The target is GDP-mannose 4,6-dehydratase from Gammaproteobacteria.

Target sequence: LLPFVAQVAVGRREKLGVFGNDYPTLDGTGVRDYIHVVDLADGHLAALNKVGQQAGLHIFNLGTGQGNSVLEMVAAFEKAADRPIAYEIKPRRAGDIAECWADPSYAAEVLGWKATRSLETMVADTWRWQSNNPNGYE

Starting binder: RRSFMEEVDEVLRTRSKDILERLLDKFRVSDIVKEVFRDLFRKFVNEGNYEDFRKAFRIIAKHFGIDHQ

Co-folded model of the target and the binder:
Amino acid sequence: LLPFVAQVAVGRREKLGVFGNDYPTLDGTGVRDYIHVVDLADGHLAALNKVGQQAGLHIFNLGTGQGNSVLEMVAAFEKAADRPIAYEIKPRRAGDIAECWADPSYAAEVLGWKATRSLETMVADTWRWQSNNPNGYE
Amino acid sequence: RRSFMEEVDEVLRTRSKDILERLLDKFRVSDIVKEVFRDLFRKFVNEGNYEDFRKAFRIIAKHFGIDHQ
């Protein structure tokens, strides 16, 4: 999501596609757990240190424990970039669900790990990179 | 001689899973640690923030001593 929002913000994409606004969520758009990749890397290390290198990483749910809707993410990005983000509501995609977000309480209890980077930080880091790289990796 | 992180830069620039897998084999990364790099790579391809993902790869490499070659 955030790469496409950032592309709209710099003009590489005309509009963001928002796939569904009639889900049973607060604003009708899908809800996901968006985690900063540095927090995710730290979570993987915590899991490996606690349960050893042969343990399955799949038993820990590495997320923030908070859900944000597509439109909440758009609003956060508009604030960080200080500009509007054009979007268009489109039909639901096949296989999309209303909510998909983590419950990291087992990871917090067993590993002592918690995602610490805020939504604002994640969005600001995404905007900083995209604004410095308006054509992506060129 | 190219370090692990110099080759990671090629992986991130190209978004090539094949180059990632060859890098992981070249540096003899264990199977469980390979899965961590694969998870980070999947998110990178979808999210696109080069600097944060490079830092994430370095955190893992430094912890397991891969980055000192």
């Amino acid at each position: 999501l955030l790469p496409f929002v950032a592309q709209v913000a710099v003009g590489r994409r005309e509009k963001l596609g928002v796939f569904g606004n009639d889900y049973p969520t607060l604003d009708g758009t899908g809800v996901r757990d968006y985690i900063h990749v540095v927090d995710l890397a730290d979570g993987h290390l915590a899991a490996l240190n606690k349960v050893g290198q042969q343990a399955g990483l799949h038993i820990f749910n590495l997320g923030t424990g908070q859900g944000n809707s597509v439109l909440e993410m758009v609003a956060a990005f508009e604030k960080a970039a200080d500009r509007p983000i054009a979007y268009e509501i489109k039909p639901r995609r096949a296989g999309d669900i209303a909510e998909c977000w983590a419950d990291p309480s087992y990871a917090a209890e067993v590993l002592g790990w918690k995602a610490t980077r805020s939504l604002e930080t994640m969005v600001a880091d995404t905007w900083r990179w995209q604004s410095n790289n308006p054509n992506g990796y060129e | 001689r190219r370090s692990f992180m110099e080759e990671v830069d090629e992986v991130l620039r190209t978004r090539s899973k094949d180059i990632l897998e060859r890098l992981l084999d070249k540096f003899r990364v264990s199977d469980i640690v390979k899965e961590v790099f694969r998870d980070l790579f999947r998110k990178f391809v979808n999210e696109g923030n080069y600097e944060d993902f490079r830092k994430a790869f370095r955190i893992i490499a430094k912890h397991f001593g891969i980055d000192h070659q």

All structures and binding effects here are computed and would need experiments to confirm them.

## Design 1

Q: Tell me if the binder substitutions E47Q and Y50P compromise predicted binding.

A: They don't; they strengthen it. P50 keeps the tyrosine's packing against target W129 and Y137, suggesting that a compact ring suffices there. E47 rests on target P3, whereas neutral Q47 only grazes that region. Binder L40 gains packing on target L40 and A41, and binder N46 gains a backbone hydrogen bond to target L1. The pair becomes the running best.

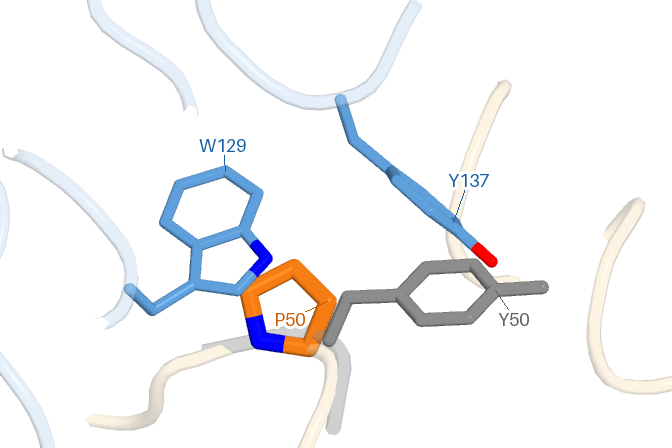
Y50P beside target W129 and Y137, with the old side chain gray, the new one orange and target residues blue. Dashes in these pictures mark polar contacts in a single prediction; the text goes by what most predictions agree on, which may be fewer bonds.

## Design 2

Q: Which direction does predicted binding move with L40W and A56V?

A: Sharply downward, with no reliable placement of the binder. In the running best, binder L40 sits against target L40 and A41, and binder A56 against target V37. Both replacements are larger, so either may crowd a close fit.

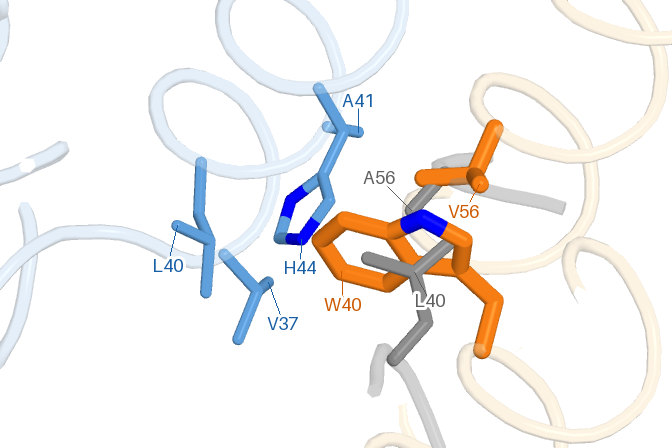
L40W and A56V with target V37, L40, A41 and H44.

## Design 3

Q: Would you expect R13Y, D39A and E51K to loosen this binder's hold on the target?

A: Yes, the predicted hold loosens greatly, and the binding position becomes uncertain. Binder R13 packs on target Y137, and binder E51 brushes target W129. Binder D39 hydrogen-bonds to target H44, which an alanine side chain cannot do. That loss is a plausible cause, but the other substitutions may contribute.

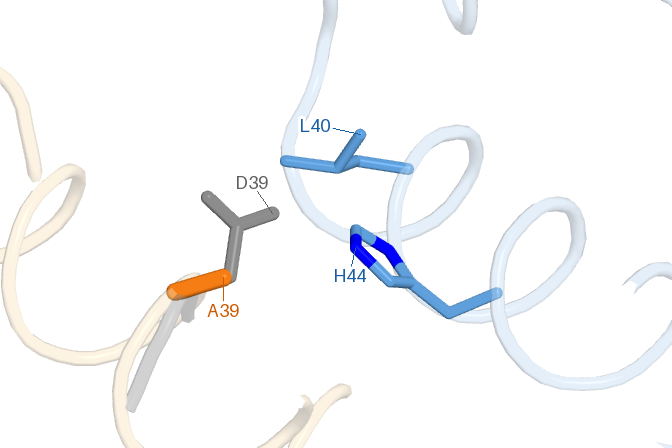
D39A near target L40 and H44.

## Design 4

Q: Tell me if I32L and E35R compromise modelled binding.

A: No, it is essentially intact. Leucine at binder position 32 keeps target Q53 but loses L48. Unlike the glutamate, binder R35 reaches target L57 and hydrogen-bonds to target H58. Gains and losses may cancel, and the running best stands.

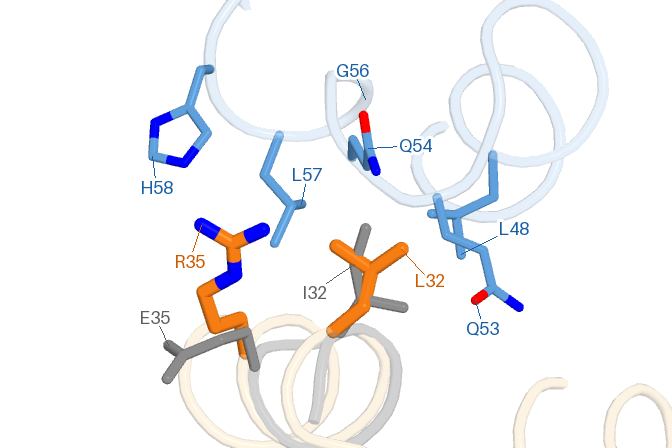
I32L and E35R with target L48, Q53, L57 and H58.

## Design 5

Q: Which direction does computed binding move with S30P, I32V and K43G?

A: It stays about flat, so none is kept. Binder P30 gives up a faint touch on target Q53, V32 retains target L48 but not Q53, and G43 loses the lysine's packing on target L40. Binder E51 meanwhile settles against target W129. The lost contacts appear dispensable or compensated.

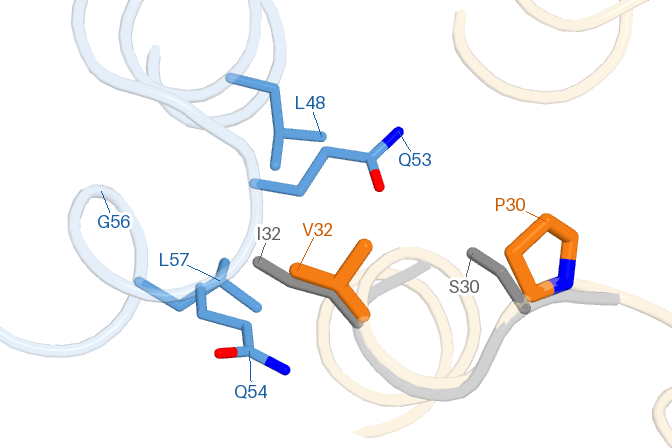
I32V and S30P near target L48, Q53 and L57.

## Design 6

Q: Would you expect S30G and I59M to loosen the hold?

A: No, the predicted hold is about unchanged. Binder G30 drops the serine's light contact with target Q53. In helix 4, the longer, flexible M59 trades target L45 for V38, A41 and D42. The wider reach brings no clear benefit, and the running best remains.

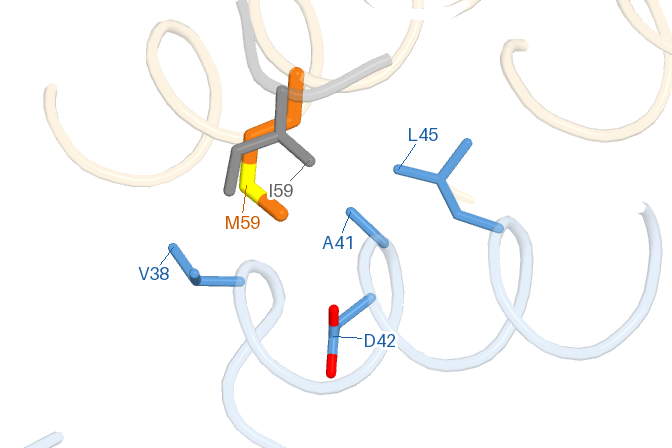
I59M with target V38, A41, D42 and L45.

## Design 7

Q: Tell me if R13V and A56L compromise predicted binding.

A: Yes, severely, and no trustworthy complex emerges. Valine may be too short to replace binder R13 against target Y137, while leucine adds bulk where binder A56 meets target V37. After the design containing A56V, crowding here is a reasonable suspicion.

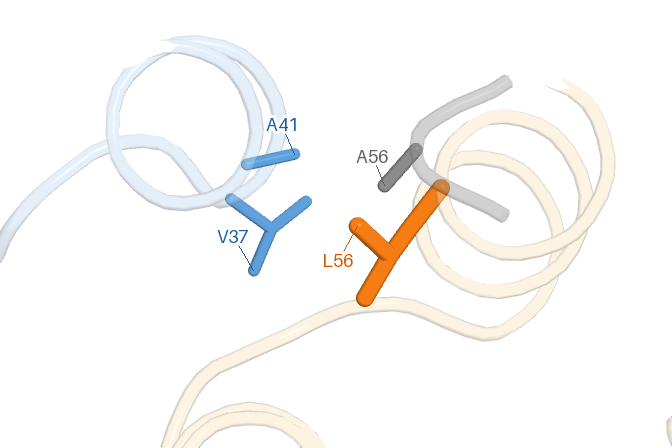
A56L beside target V37 and A41.

## Design 8

Q: Which direction does modelled binding move with N46D and F64W?

A: Downward, so both are dropped. Binder D46 keeps the backbone hydrogen bond to target L1, and W64 still packs on target L48. Binder V36 gains that leucine too, but binder I60 loses target A41. The larger ring may shift helix 4, though the contacts do not establish a cause.

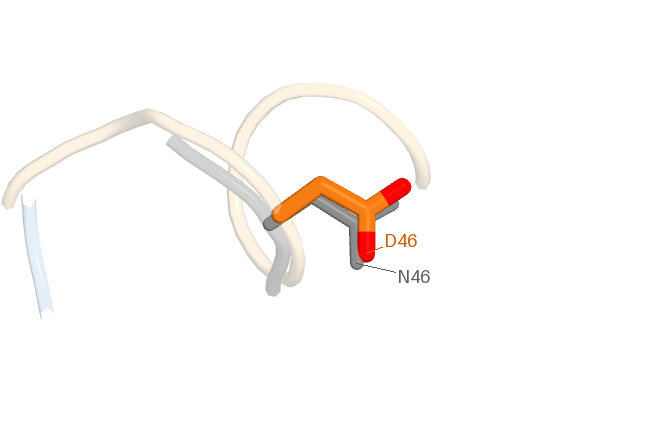
N46D, with no target residue close enough to be drawn.

## Design 9

Q: Would you expect L12K, Q47W and D52V to loosen the hold?

A: Yes, it is predicted to loosen. Binder K12 stays on target Y137, and W47 turns glancing contacts into packing on target L2, Y34 and M122, plus a hydrogen bond to the I35 backbone. V52 removes a like-charge pairing with target D125 but sacrifices the aspartate's hydrogen bond to target H36. Binder F53 also leaves target V37. These losses may outweigh the added packing.

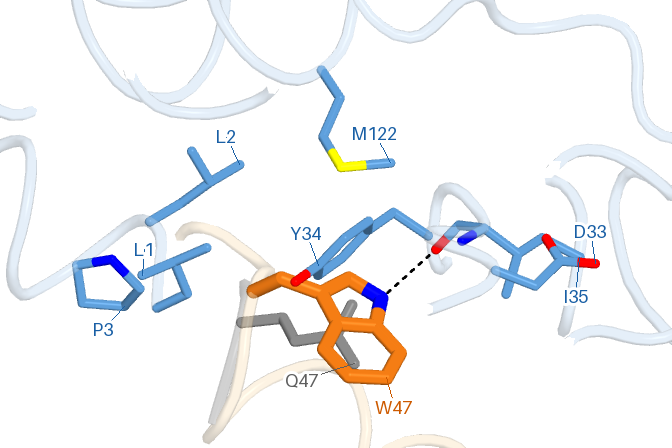
Q47W among target L2, Y34, I35 and M122.

## Design 10

Q: Tell me if N49D and D67E compromise computed binding.

A: They don't; they improve it, giving a new running best. In the loop before helix 4, binder N49 packs on target T126 and W129. D49 keeps W129 and forms a salt bridge with target R128, despite lying near negative D125. Binder Q47 also gains target M122. Position 67 has no steady contact before or after, so the salt bridge is the likelier explanation.

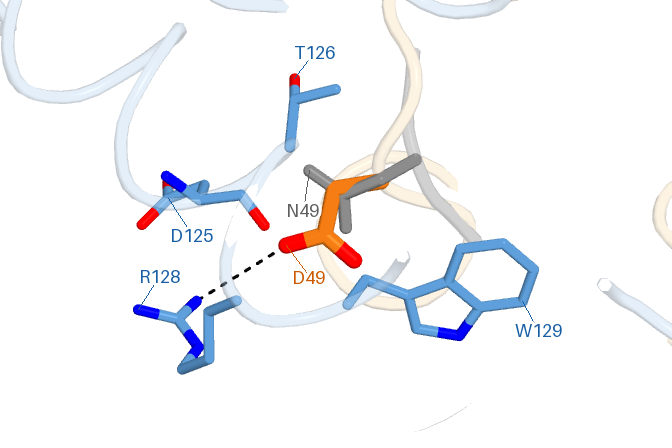
N49D with target D125, T126, R128 and W129.

## Design 11

Q: Which direction does predicted binding move with I59V and H63V?

A: Steeply downward, leaving the binder's placement in doubt. Binder I59 covers target A41 and L45, while binder H63 packs on L45 and hydrogen-bonds to target N49. Short, branched valines may fail to reach this patch or may weaken helix 4.

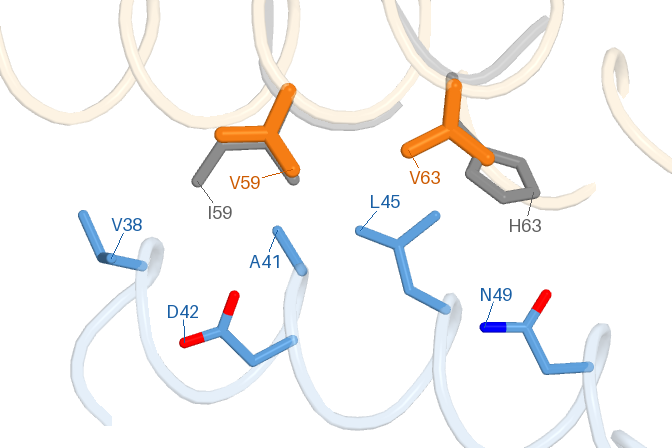
I59V and H63V near target A41, L45 and N49.

## Design 12

Q: Would you expect R28N and F53G to loosen the hold?

A: No, they tighten the predicted hold, and both join the running best. Binder position 28 makes no steady contact either way, and G53 skims target V37 just as the phenylalanine does. Binder I59 and I60 even lose target L45. The contacts do not explain this gain.

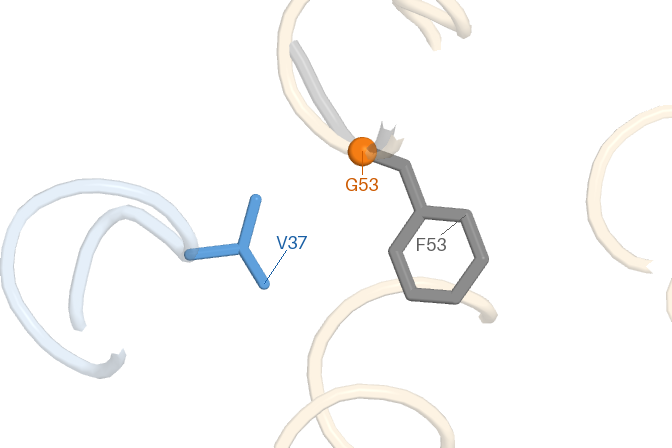
F53G beside target V37.

## Design 13

Q: Tell me if R13F, F44H and A56I compromise modelled binding.

A: Yes, badly, with no dependable binding position. In the running best, binder R13 has no steady contact and F44 only brushes target V37. Binder A56 nestles against target V37 and V38, so extra bulk there is again the leading suspect.

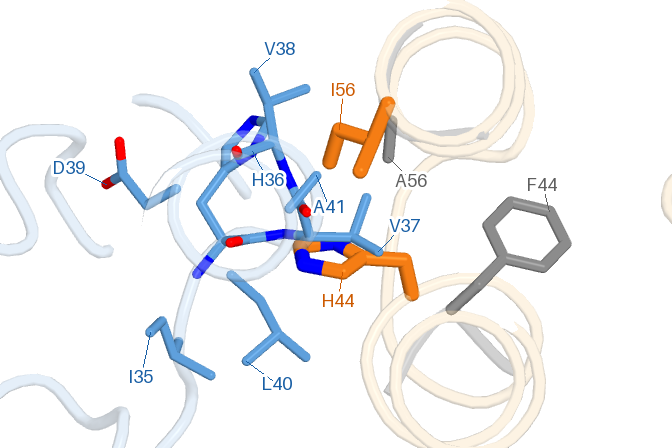
A56I and F44H laid onto the earlier design's pose, near target V37, V38 and L40.

## Design 14

Q: Which direction does computed binding move with K55R and A56R?

A: Far downward, and the complex cannot be modelled with confidence. Binder K55 packs on target V38 near positive R117, and arginine keeps that unfavorable charge. R56 puts a long, charged chain where a methyl group meets target V37 and V38, probably a poor fit.

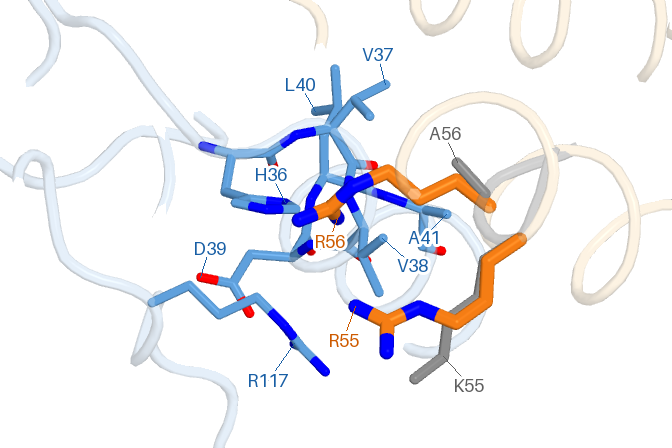
A56R and K55R laid onto the earlier design's pose, near target V37, V38 and R117.

## Design 15

Q: Would you expect I59M and H63N to loosen the hold?

A: No, the predicted hold is much the same, and neither is kept. Binder M59 extends from target A41 to V38, D42 and L45. N63 preserves the histidine's packing on L45, which binder I60 also regains. This patch seems to accept these side chains more readily than the paired valines.

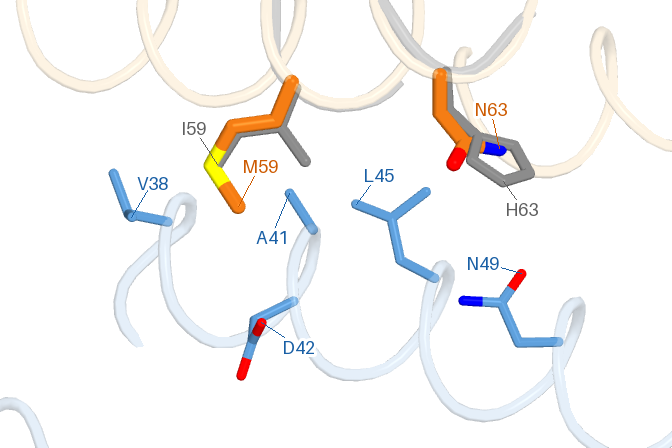
I59M and H63N with target V38, A41, D42 and L45.

## Design 16

Q: Tell me if Q47F and I60V compromise predicted binding.

A: No, it stays about level, and the running best stands. Binder Q47 hydrogen-bonds to the backbone of target I35 and V37. F47 cannot, but packs on target L2, Y34, I35 and M122, perhaps compensating. At binder position 60, valine touches target L45 instead of A41.

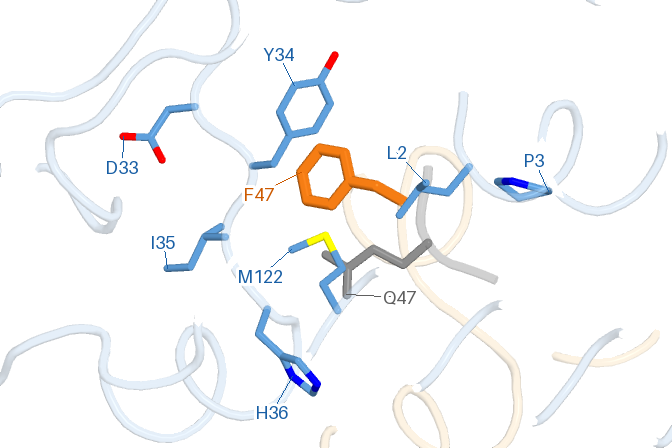
Q47F among target L2, Y34, I35 and M122.

## Design 17

Q: Which direction does modelled binding move with I32V, K43G and N46A?

A: Upward, and all are kept. Binder I32 barely reaches target L48, whereas V32 packs on target Q53 and L57, and binder S30 and V33 also engage Q53. G43 gives up the lysine's packing on target I35 and L40. A46 loses a hydrogen bond to target L1 but keeps its backbone bond to L2. Smaller side chains may let helix 3 reseat. I32V and K43G also appear in the neutral design 5, but other differences prevent crediting N46A alone.

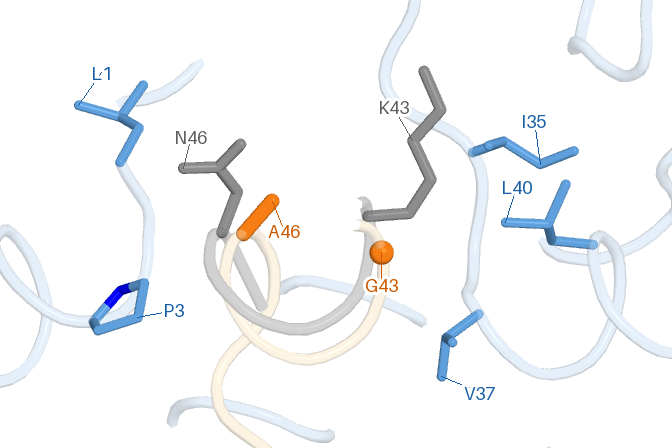
N46A and K43G near target L1, I35, V37 and L40.

## What the predictions favor

The best design overall is design 17, carrying R28N, I32V, K43G, N46A, E47Q, N49D, Y50P, F53G and D67E. It has a confidently modelled interface and is predicted to bind far better than the start.

Final binder: RRSFMEEVDEVLRTRSKDILERLLDKFNVSDVVKEVFRDLFRGFVAQGDPEDGRKAFRIIAKHFGIEHQ

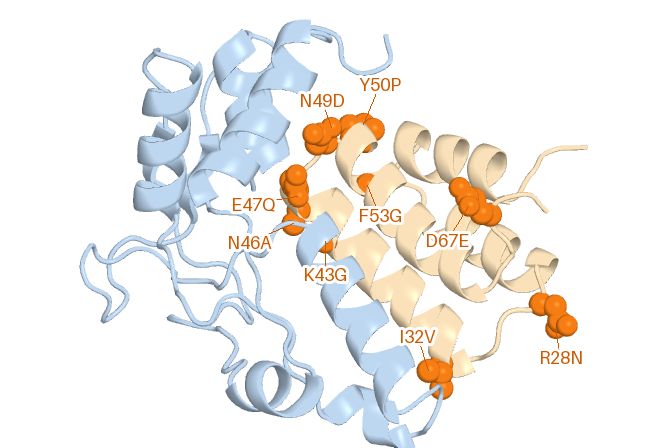
The final complex, with the target pale blue, the binder pale orange and side chains that differ from the start as orange spheres.

The predictions favor nonpolar packing along target V37, V38, L40, A41, L45 and L48, supplied by binder L40, A56, I59, I60 and F64, with H63 alongside. Position 56 appears to need a small residue: every design enlarging it fares far worse, although each carries other substitutions too. At the edges, compact binder V32 meets target Q53 and L57, and P50 meets target W129 and Y137.

Favored polar partners are binder D39 for target H44, D52 for H36, Q47 for the V37 backbone, and acidic D49 and E51 for R128. Binder positions 43, 46 and 53 accept very small residues.

The predictions argue against bulk at binder position 56, paired valines at 59 and 63, and removing the aspartates at 39 or 52. Replacing R13 also warrants caution, as does tryptophan at 40, 47 or 64, though none of these effects is isolated. Wider contact alone does not ensure stronger predicted binding.